The target is a bacterial DUF6894 domain-containing protein.

Target sequence: MPRFFFHIRDGATLIEDPDGSELPDLAAAREEAAQGARFLLAEKLKAGEVLDGQRFEITSAEGVVLALLLFKDLVKLR

Starting antibody Fv, numbered sequentially along its heavy (H:) and light (L:) chains: VH: EVQLQQSGVELVRAGSSVKMSCKASGYNYTGLYTNWVKQRPGQGLEWIGYNSMKTGKATYNEKFKGKTTLTVDKSSNTAYMQLRSLTSEDSAVYFCARKELDEDKALPEYWGQGTTLTVSS VL: DIQMTQIPSSLSASLGDRVSISCRASQDVEYLLNWYQQKPDGTIKLLIYFADLLQSGVPSRFSGSGSGTDYSLTISNLEQEDIATYFCQQLYGTPWTFGGGTKLEIK

Folding the sequences together gives this model.
């Protein structure tokens, strides 16, 4: 299975995923990232923090960013 | 600061092959991958493919698969592109562009100056 | 292949103006879109990556925005050095196709 790295970009700051996860495909990686982002958004909401500004850079072993997931895009208000 | 130096102007006969180079200099410690891009006179940009600087794995635009071979030499920090069976359609400027991961975790991209290829009949 | 359409193909503006260049993808590219500047001498540099992130060393008068299929590059307070051709590129799916370019002139 390919390995995907779930780096979090926050402005100029990158929080690296040093180990990555072996997942069957990019669709599975997107779903894992979405679940992680929802968890982190819930924690920020509990703390009264701004929900905007973070995104996952789902990255291959070659260093290519395969997908972006903006955390705020998961927030549904209607 | 990474600087990309591409090989000079190439004048070649139709039917032959050419191999051009893209060498990084300066204090580059982590190159991720090198892109290759074609620009015909008065035309836009066309993506050829990329080559991992770590593994040597190449990914090609299907249009150029069979026309091109992308390789790397990690010891000299140099990427190469070979074009074969040249025709006049291959006359263009060819750029390399390298994606890096710097100490500040930014993902800067540096471009070479271009190599002009002219294919004569 | 993902088709990238840039509008306009050419643009003439005055020093100090604010201009915007549009890039439309044939499908959702999910923010995986870069903007490049090609100077008249042929040199190319990255301006904006991943739709809205400014490359180091690029003046803040350049900005990017958009989502889905529609993206824009905005240049505020035009300067003489901004005479160039501007290209978008999608990185959502190989081949990583470019837009047709927008030639900017300053009158």
């Amino acid at each position: 299975m390919p390995r995907f790295f779930f780096h979090i970009r926050d402005g100029a700051t990158l929080i690296e995923d040093p180990d990555g996860s072996e997942l069957p495909d990019l669709a599975a990686a997107r779903e894992e990232a979405a679940q992680g982002a929802r968890f982190l958004l819930a924690e920020k909401l509990k703390a009264g923090e701004v929900l905007d500004g973070q995104r996952f850079e789902i990255t291959s072993a070659e260093g290519v960013v395969l997908a972006l997931l903006l955390f705020k895009d998961l927030v549904k208000l209607r | 600061e990474v600087q990309l130096q591409q090989s000079g102007v190439e004048l070649v006969r139709a039917g032959s092959s050419v191999k051009m180079s893209c060498k990084a200099s300066g204090y580059n410690y982590t190159g991720l991958y090198t892109n290759w891009v074609k620009q015909r006179p008065g035309q836009g940009l066309e993506w050829i493919g990329y080559n991992s600087m770590k593994t040597g794995k190449a990914t090609y635009n299907e249009k150029f698969k069979g026309k091109t071979t992308l390789t790397v030499d990690k010891s000299s920090n140099t990427a190469y592109m070979q074009l074969r069976s040249l025709t006049s359609e291959d006359s263009a400027v060819y750029f390399c562009a390298r994606k890096e991961l710097d100490e500040d975790k930014a993902l800067p991209e540096y471009w070479g100056q271009g190599t002009t290829l002219t294919v004569s009949s | 292949d993902i088709q990238m359409t840039q509008i306009p193909s050419s643009l003439s503006a005055s020093l100090g103006d604010r201009v915007s260049i549009s890039c439309r993808a044939s499908q959702d590219v999910e923010y995986l879109l870069n903007w490049y500047q090609q100077k008249p001498d042929g040199t190319i540099k990255l301006l904006i990556y991943f739709a809205d992130l400014l490359q180091s060393g690029v003046p803040s008068r350049f900005s990017g925005s958009g989502s889905g299929t529609d993206y824009s590059l905005t240049i505020s307070n035009l300067e003489q050095e901004d005479i160039a051709t501007y290209f978008c590129q999608q990185l959502y799916g190989t081949p990583w196709t470019f837009g047709g370019g927008t030639k900017l002139e300053i009158k």

Every structure here is a computed model, and every binding outcome is a prediction drawn from those models rather than a measurement.

True or false: editing L:Glu30 to Asp and L:Phe50 to His weakens the binder? True, predicted binding falls sharply. In the starting design, our first template, L:Glu30 forms a salt bridge with target Arg30, while L:Phe50 rests against target Val65 and Leu68. The variant cannot be placed reliably on the target, so there are no new contacts to explain the loss. The template stays as it is.

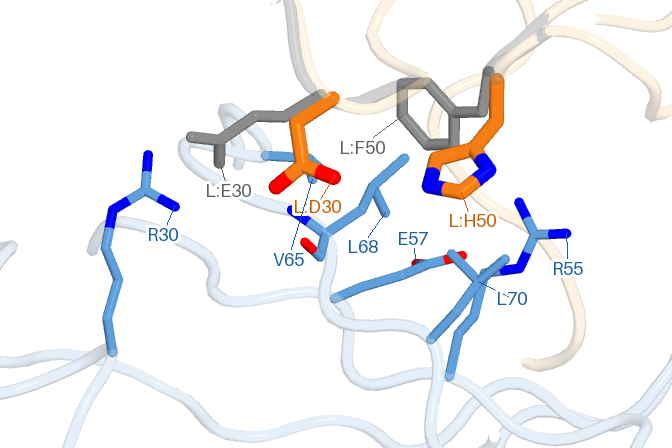
L:Glu30 to Asp and L:Phe50 to His, overlaid on the template's pose near target Arg30, Val65 and Leu68, with old side chains gray, new ones orange and target residues blue. Each close-up shows one of several predicted models, with close polar atoms joined by dashes; the discussion ignores those that don't recur across predictions.

Do L:Leu32 to Arg and L:Leu53 to Trp affect binding? They seem to: modeled binding is much weaker, and neither is kept. L:Leu32 sits against target Leu68 in the template, and L:Leu53 just grazes target Arg55. Again no dependable pose emerges, though a charge beside a hydrophobic target residue is a plausible liability.

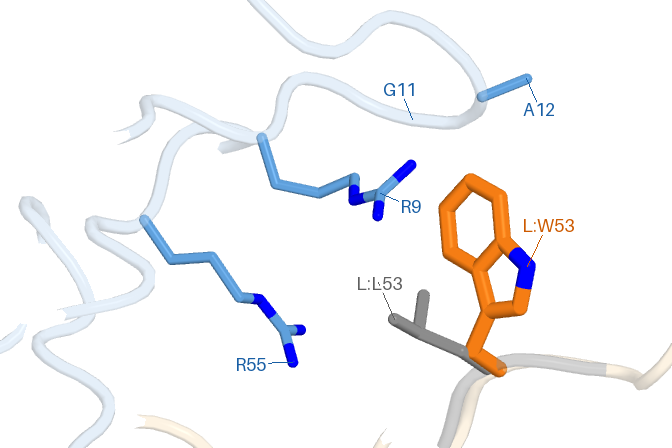
L:Leu53 to Trp, overlaid on the template's pose near target Arg9 and Arg55.

Do H:Tyr33 to Val and L:Tyr92 to His make a better or a worse binder? A far better one, by prediction. H:Tyr33 lies against target Gly63 and Val64, whereas valine keeps only Gly63, and L:His92 gives up a faint contact with target Arg30. The gains come elsewhere: L:Phe50 now reaches target Glu57, and L:Leu53 settles against target Arg9 and Arg55. Perhaps the smaller side chains let the light chain seat more closely. Both edits enter the template.

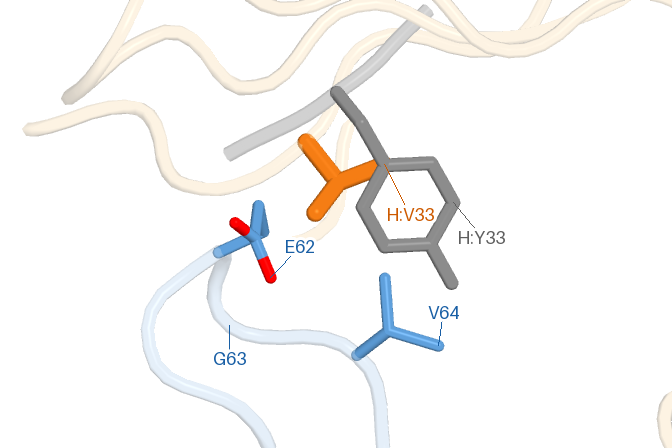
H:Tyr33 to Val beside target Glu62, Gly63 and Val64.

Does editing H:Lys54 to Tyr and L:Glu30 to Thr strengthen binding? No, predicted binding gets much weaker, and the template stands. H:Lys54 only brushes target Ala61, and tyrosine finds no lasting partner. L:Thr30 trades the salt bridge with target Arg30 for a glancing touch on target Leu68. That lost charge pair may contribute, though the edits cannot be separated.

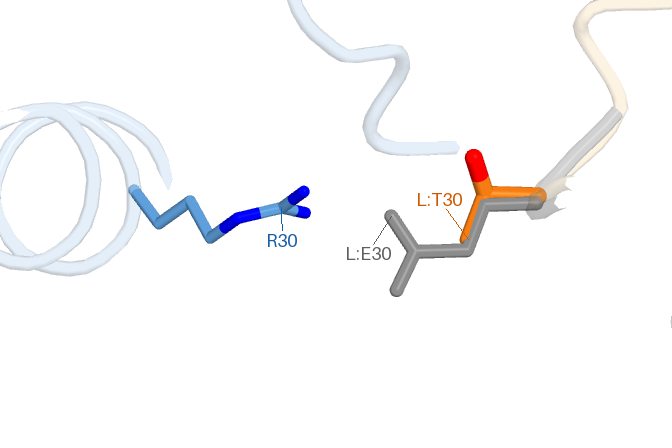
L:Glu30 to Thr beside target Arg30.

Does the variant with H:Ala106 to Gln and L:Phe50 to Tyr gain or lose affinity? It gains predicted affinity, and becomes the template. In CDR-H3, alanine hardly reaches target Arg9 and Ala12, while the longer glutamine rests against Ala12. L:Tyr50 preserves phenylalanine's contacts with target Glu57, Val65 and Leu68, along with a backbone hydrogen bond to target Arg55. Glutamine's reach is the visible difference, but either edit could be helping.

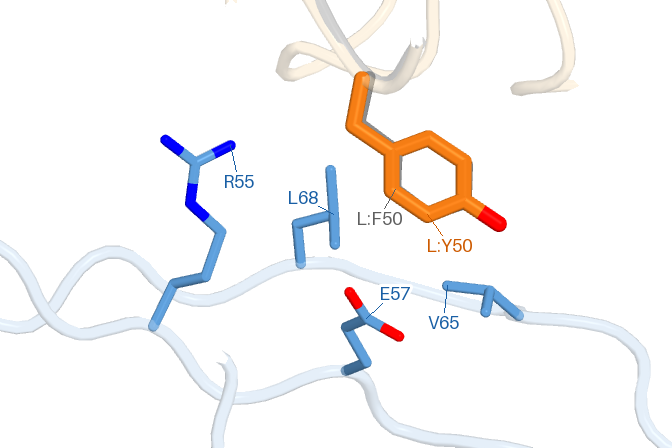
L:Phe50 to Tyr among target Arg55, Glu57, Val65 and Leu68.

True or false: L:Tyr31 to Val, L:Tyr49 to Phe and L:Leu53 to Arg together weaken binding? True, the predicted loss is large, and all are discarded. In the template, L:Tyr31 touches target Leu70 and hydrogen bonds to target Asp73, while the framework residue L:Tyr49 hydrogen bonds to target Arg9. The variant has no trustworthy pose. Still, it removes both hydroxyls and puts a positive charge where leucine meets target Arg9 and Arg55, any of which could hurt.

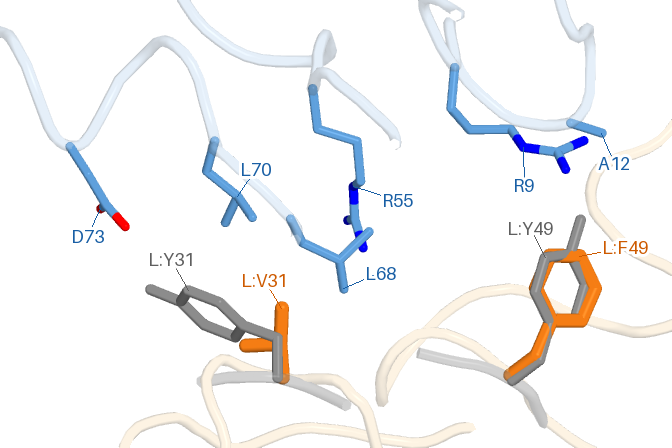
L:Tyr31 to Val and L:Tyr49 to Phe, overlaid on the template's pose near target Arg9, Leu70 and Asp73.

Do H:Tyr50 to Phe and L:Leu32 to Phe change how well the antibody binds? Apparently so: computed binding weakens greatly, and the template is unchanged. H:Phe50 keeps tyrosine's contact with target Val64. L:Phe32 spreads from target Leu68 onto Val65, Leu66 and Ala67 of the same strand. These contacts don't explain the loss, a reminder that touching more of the target need not mean fitting it better.

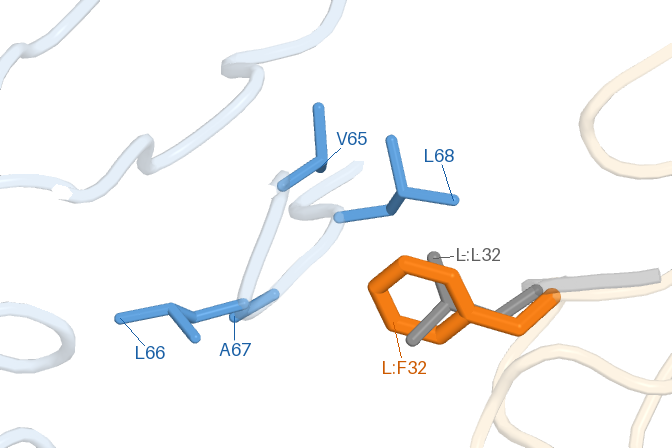
L:Leu32 to Phe along target Val65, Leu66, Ala67 and Leu68.

Is the binder better or worse with H:Lys105 to Tyr, L:Tyr31 to Met and L:Leu53 to Ser? Far worse in the prediction, so none carries forward. H:Tyr105 still touches target Glu16 but cannot form lysine's salt bridge, and L:Met31 lets go of target Leu70 and Asp73. L:Ser53 swaps packing against target Arg9 and Arg55 for a hydrogen bond to Arg55, while L:Tyr50 loses its backbone bond to that residue. The damage may well be shared.

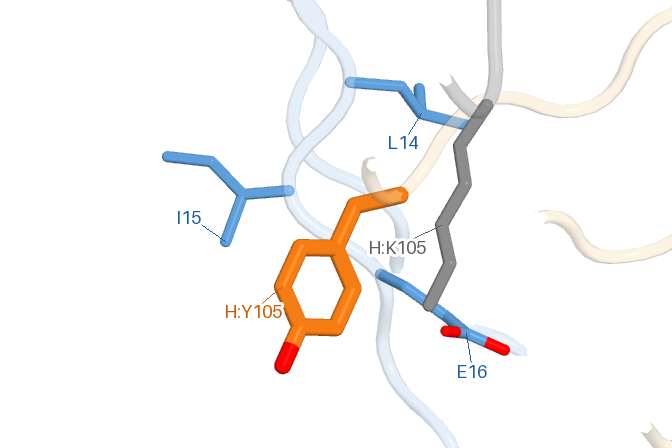
H:Lys105 to Tyr beside target Leu14, Ile15 and Glu16.

Do H:Tyr29 to Gln, H:Leu32 to Tyr and H:Ala58 to Thr strengthen binding? Yes, predicted binding improves, and all three join the template. H:Leu32 only skims target Glu62 and Gly63, whereas tyrosine hydrogen bonds to target Glu16. Neighboring H:Val33 picks up target Glu62 and Val64, although H:Lys105 loses its salt bridge to Glu16. The other two edited positions make no stable target contact before or after, but this step cannot rule out indirect help from them.

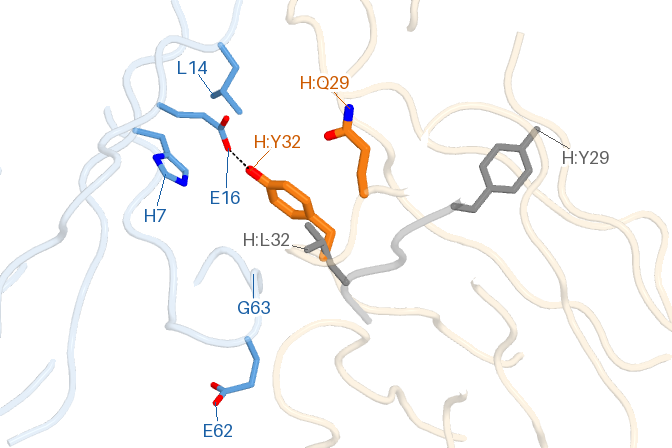
H:Leu32 to Tyr and H:Tyr29 to Gln, shown with target Glu16, Glu62 and Gly63.

Is affinity gained or lost with H:Leu107 to Asp and L:Tyr49 to Trp? Predicted affinity drops steeply, and the template holds. H:Asp107 abandons leucine's hydrophobic contact with target Leu14 for a salt bridge to target Arg9, but also lands near the like charge of target Glu57. L:Trp49 leans on Arg9 without tyrosine's hydrogen bond. The contacts just gained by H:Tyr32 and H:Val33 vanish too, so the new salt bridge seems poor compensation.

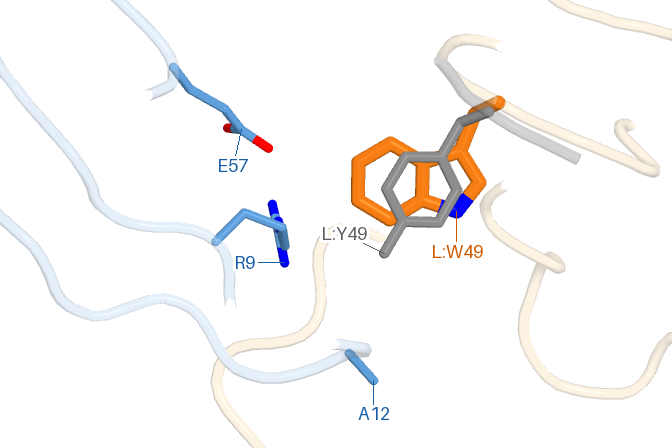
L:Tyr49 to Trp near target Arg9, Ala12 and Glu57.

True or false: L:Tyr31 to Trp and L:Tyr50 to Gly make a weaker binder? False; predicted binding barely shifts, and the template is retained. L:Trp31 holds target Leu70 but drops the hydrogen bond to target Asp73. L:Gly50 loses the ring's packing yet keeps the backbone bond to target Arg55, and L:Leu32 picks up target Val65. This suggests that neither the Asp73 bond nor the L:Tyr50 ring is indispensable, unless the edits offset each other.

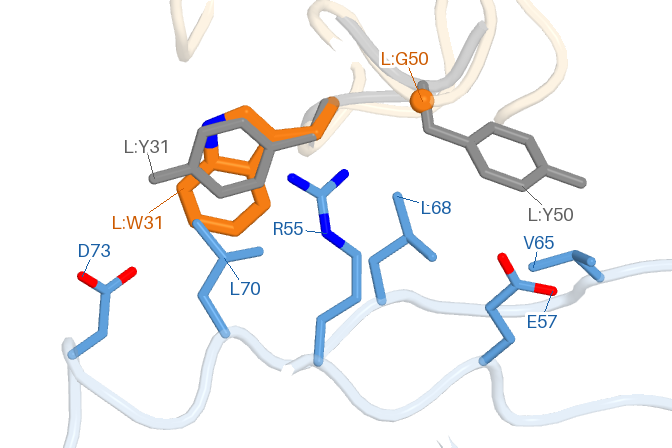
L:Tyr50 to Gly and L:Tyr31 to Trp, shown with target Arg55, Val65, Leu70 and Asp73.

Do H:Tyr32 to Glu and L:Asp52 to Asn have any effect on binding? They seem to: modeled binding weakens, and both are set aside. H:Glu32 loses the hydrogen bond to target Glu16 and scarcely meets target Glu62, both acidic residues and unlikely partners for another acid. L:Asn52 reduces a salt bridge with target Arg55 to a hydrogen bond. Each edit plausibly worsens the charge match.

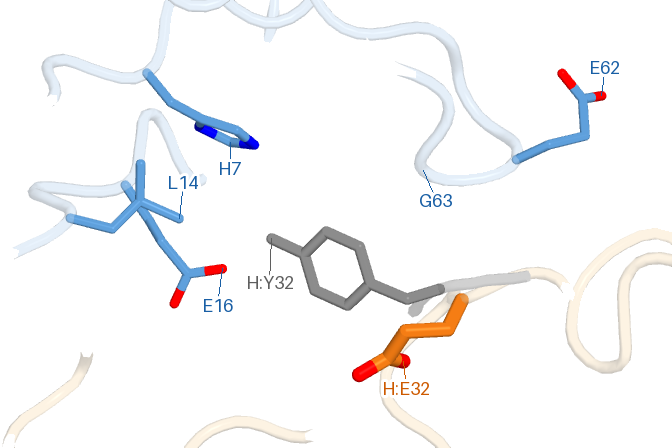
H:Tyr32 to Glu near target Glu16, Glu62 and Gly63.

Would L:Tyr50 to Leu and L:Leu53 to Tyr give a better or a worse binder? A much worse one is predicted, so the template stays. L:Leu50 loses target Glu57 but keeps tyrosine's other contacts. L:Tyr53 adds target Gly11 to Arg9 and Arg55, and L:Tyr31 gains target Leu68, but L:Tyr49 no longer hydrogen bonds to Arg9. Since even glycine can stand in for L:Tyr50 in one variant, crowding by L:Tyr53 is a reasonable, unproven suspect.

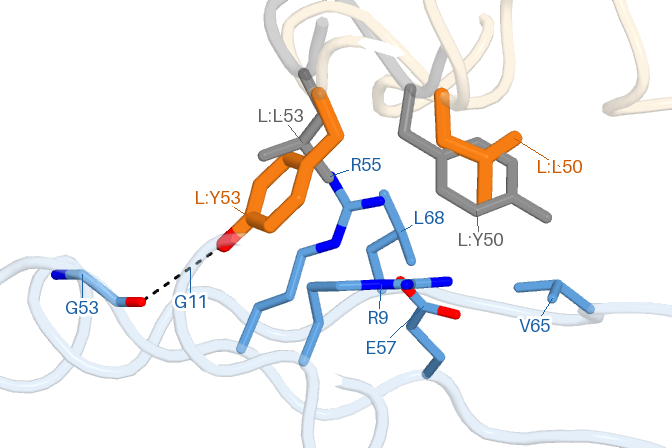
L:Tyr50 to Leu and L:Leu53 to Tyr among target Arg9, Gly11, Arg55 and Glu57.

Does binding strengthen with H:Lys105 to Gly and L:Tyr50 to Phe? No, it is predicted to weaken, and neither edit is adopted. H:Gly105 retains lysine's backbone-to-backbone hydrogen bond with target Leu14, and L:Phe50 matches tyrosine's contacts. Elsewhere, H:Thr55 gains a hydrogen bond to target Glu62, but H:Gln106 loses its backbone bond to target Arg9 and H:Leu107 leaves Leu14. Glycine's flexibility may be loosening this stretch of CDR-H3.

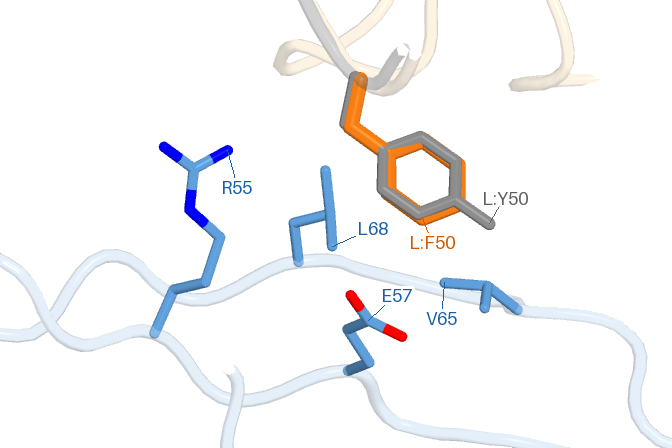
L:Tyr50 to Phe among target Arg55, Glu57, Val65 and Leu68.

Does a binder carrying H:Val33 to Arg and H:Gln106 to Trp gain or lose affinity? It loses a great deal of predicted affinity and is dropped. In the template, H:Val33 nestles against target Glu62 and Val64, and H:Gln106 engages target Arg9 and Ala12. Both replacements are larger and may not fit, but without a reliable pose that remains a guess.

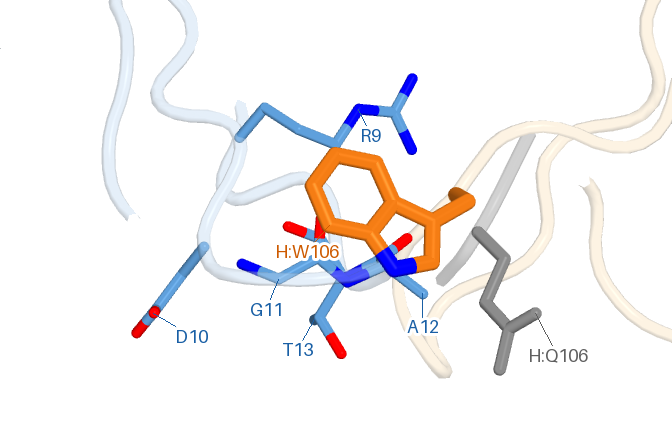
H:Gln106 to Trp, overlaid on the template's pose beside target Arg9 through Thr13.

True or false: H:Ser52 to Asp and L:Tyr31 to Arg weaken binding? True, computed binding falls a long way, leaving the template in place. H:Ser52 contacts target Glu62, and L:Tyr31 contacts target Leu70 and Asp73. Neither replacement holds on to the target, and the antibody adopts a different pose. Repulsion from Glu62 and the loss of a ring against Leu70 are both possible causes.

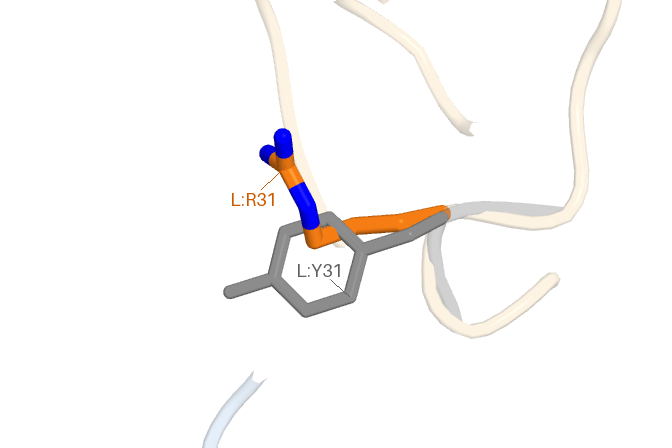
L:Tyr31 to Arg, with the template overlaid on the new pose and no target residue close enough to draw.

Do H:Gln106 to Pro and L:Leu53 to Glu matter for binding? It appears so: predicted binding is far weaker, and both are rejected. L:Glu53 exchanges packing against target Arg9 and Arg55 for a salt bridge to Arg55. H:Pro106 loses the backbone bond to Arg9 and only grazes that residue and target Ala12. The pose shifts, separating H:Tyr32, H:Val33 and H:Lys105 from target Glu16, Glu62 and Leu14, respectively. Proline, rigid and lacking a backbone NH, may suit this loop poorly.

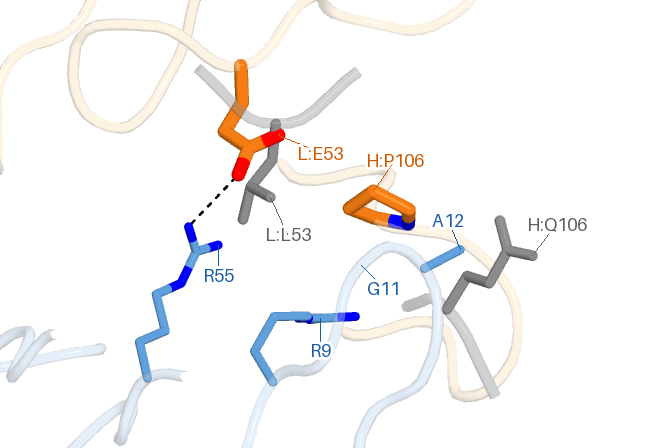
L:Leu53 to Glu and H:Gln106 to Pro near target Arg9, Ala12 and Arg55.

Do L:Glu30 to Arg and L:Leu53 to Ser leave the binder better or worse? Worse, according to the prediction, and neither is kept. L:Arg30 still touches target Arg30, but like charges now replace the salt bridge. L:Ser53 again trades leucine's packing for a hydrogen bond to target Arg55, and L:Tyr50 rests against Arg55 without its backbone bond. Either change could be costly, although the loss is smaller than in the other steps that replace L:Glu30.

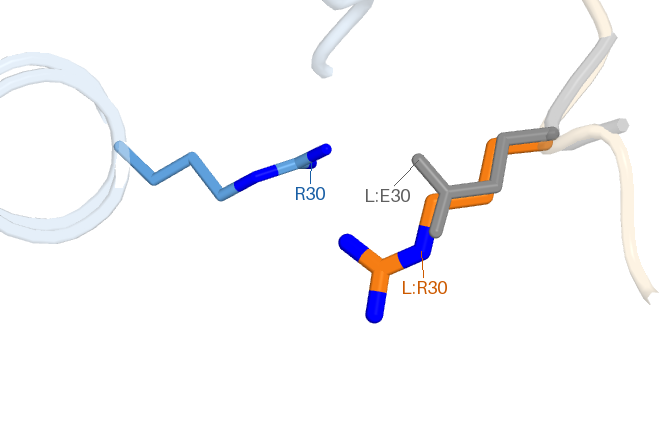
L:Glu30 to Arg beside target Arg30.

The best design overall carries H:Tyr29 to Gln, H:Leu32 to Tyr, H:Tyr33 to Val, H:Ala58 to Thr, H:Ala106 to Gln, L:Phe50 to Tyr and L:Tyr92 to His. It is predicted to bind far better than the start, with a confidently modeled interface.

Its sequence: VH: EVQLQQSGVELVRAGSSVKMSCKASGYNQTGYVTNWVKQRPGQGLEWIGYNSMKTGKTTYNEKFKGKTTLTVDKSSNTAYMQLRSLTSEDSAVYFCARKELDEDKQLPEYWGQGTTLTVSS VL: DIQMTQIPSSLSASLGDRVSISCRASQDVEYLLNWYQQKPDGTIKLLIYYADLLQSGVPSRFSGSGSGTDYSLTISNLEQEDIATYFCQQLHGTPWTFGGGTKLEIK

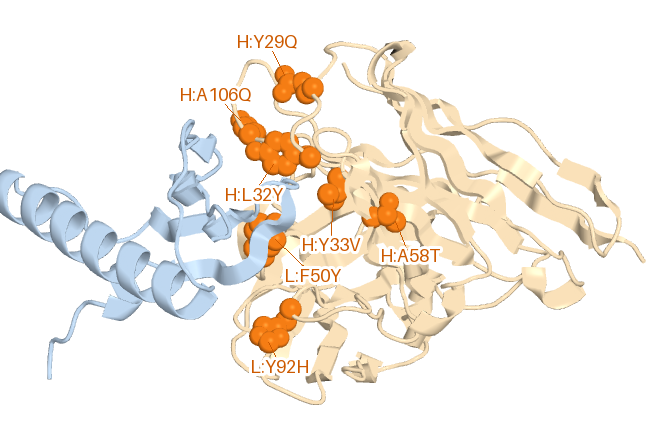
The whole final complex, with the target pale blue, the binder pale orange and side chains that differ from the start as orange spheres.

So what does this target want? Because every step combines edits, preferences at single positions are inferences. The predictions favor hydrophobic cover for the target stretch from Val64 to Leu70: compact H:Val33 with aromatic H:Tyr50 and L:Trp96 at Val64, L:Leu32 at Leu68, and a ring such as L:Tyr31 at Leu70. L:Tyr50 adds packing, though its backbone bond to target Arg55 may matter more.

Around that patch, they favor acidic L:Glu30 and L:Asp52 facing target Arg30 and Arg55, hydrogen bonds from H:Tyr32 and L:Tyr49 to target Glu16 and Arg9, and a medium-sized hydrophobic residue, L:Leu53, against Arg9 and Arg55. In CDR-H3, they favor the backbone bonds of H:Lys105 and H:Gln106, with H:Leu107 against target Leu14.

The predictions argue against glycine or proline in that CDR-H3 stretch, extra bulk in place of H:Val33, L:Leu32 or L:Leu53, and like charges beside target Arg30, Glu57 or Glu62. They also discourage buying a new salt bridge at the cost of established packing.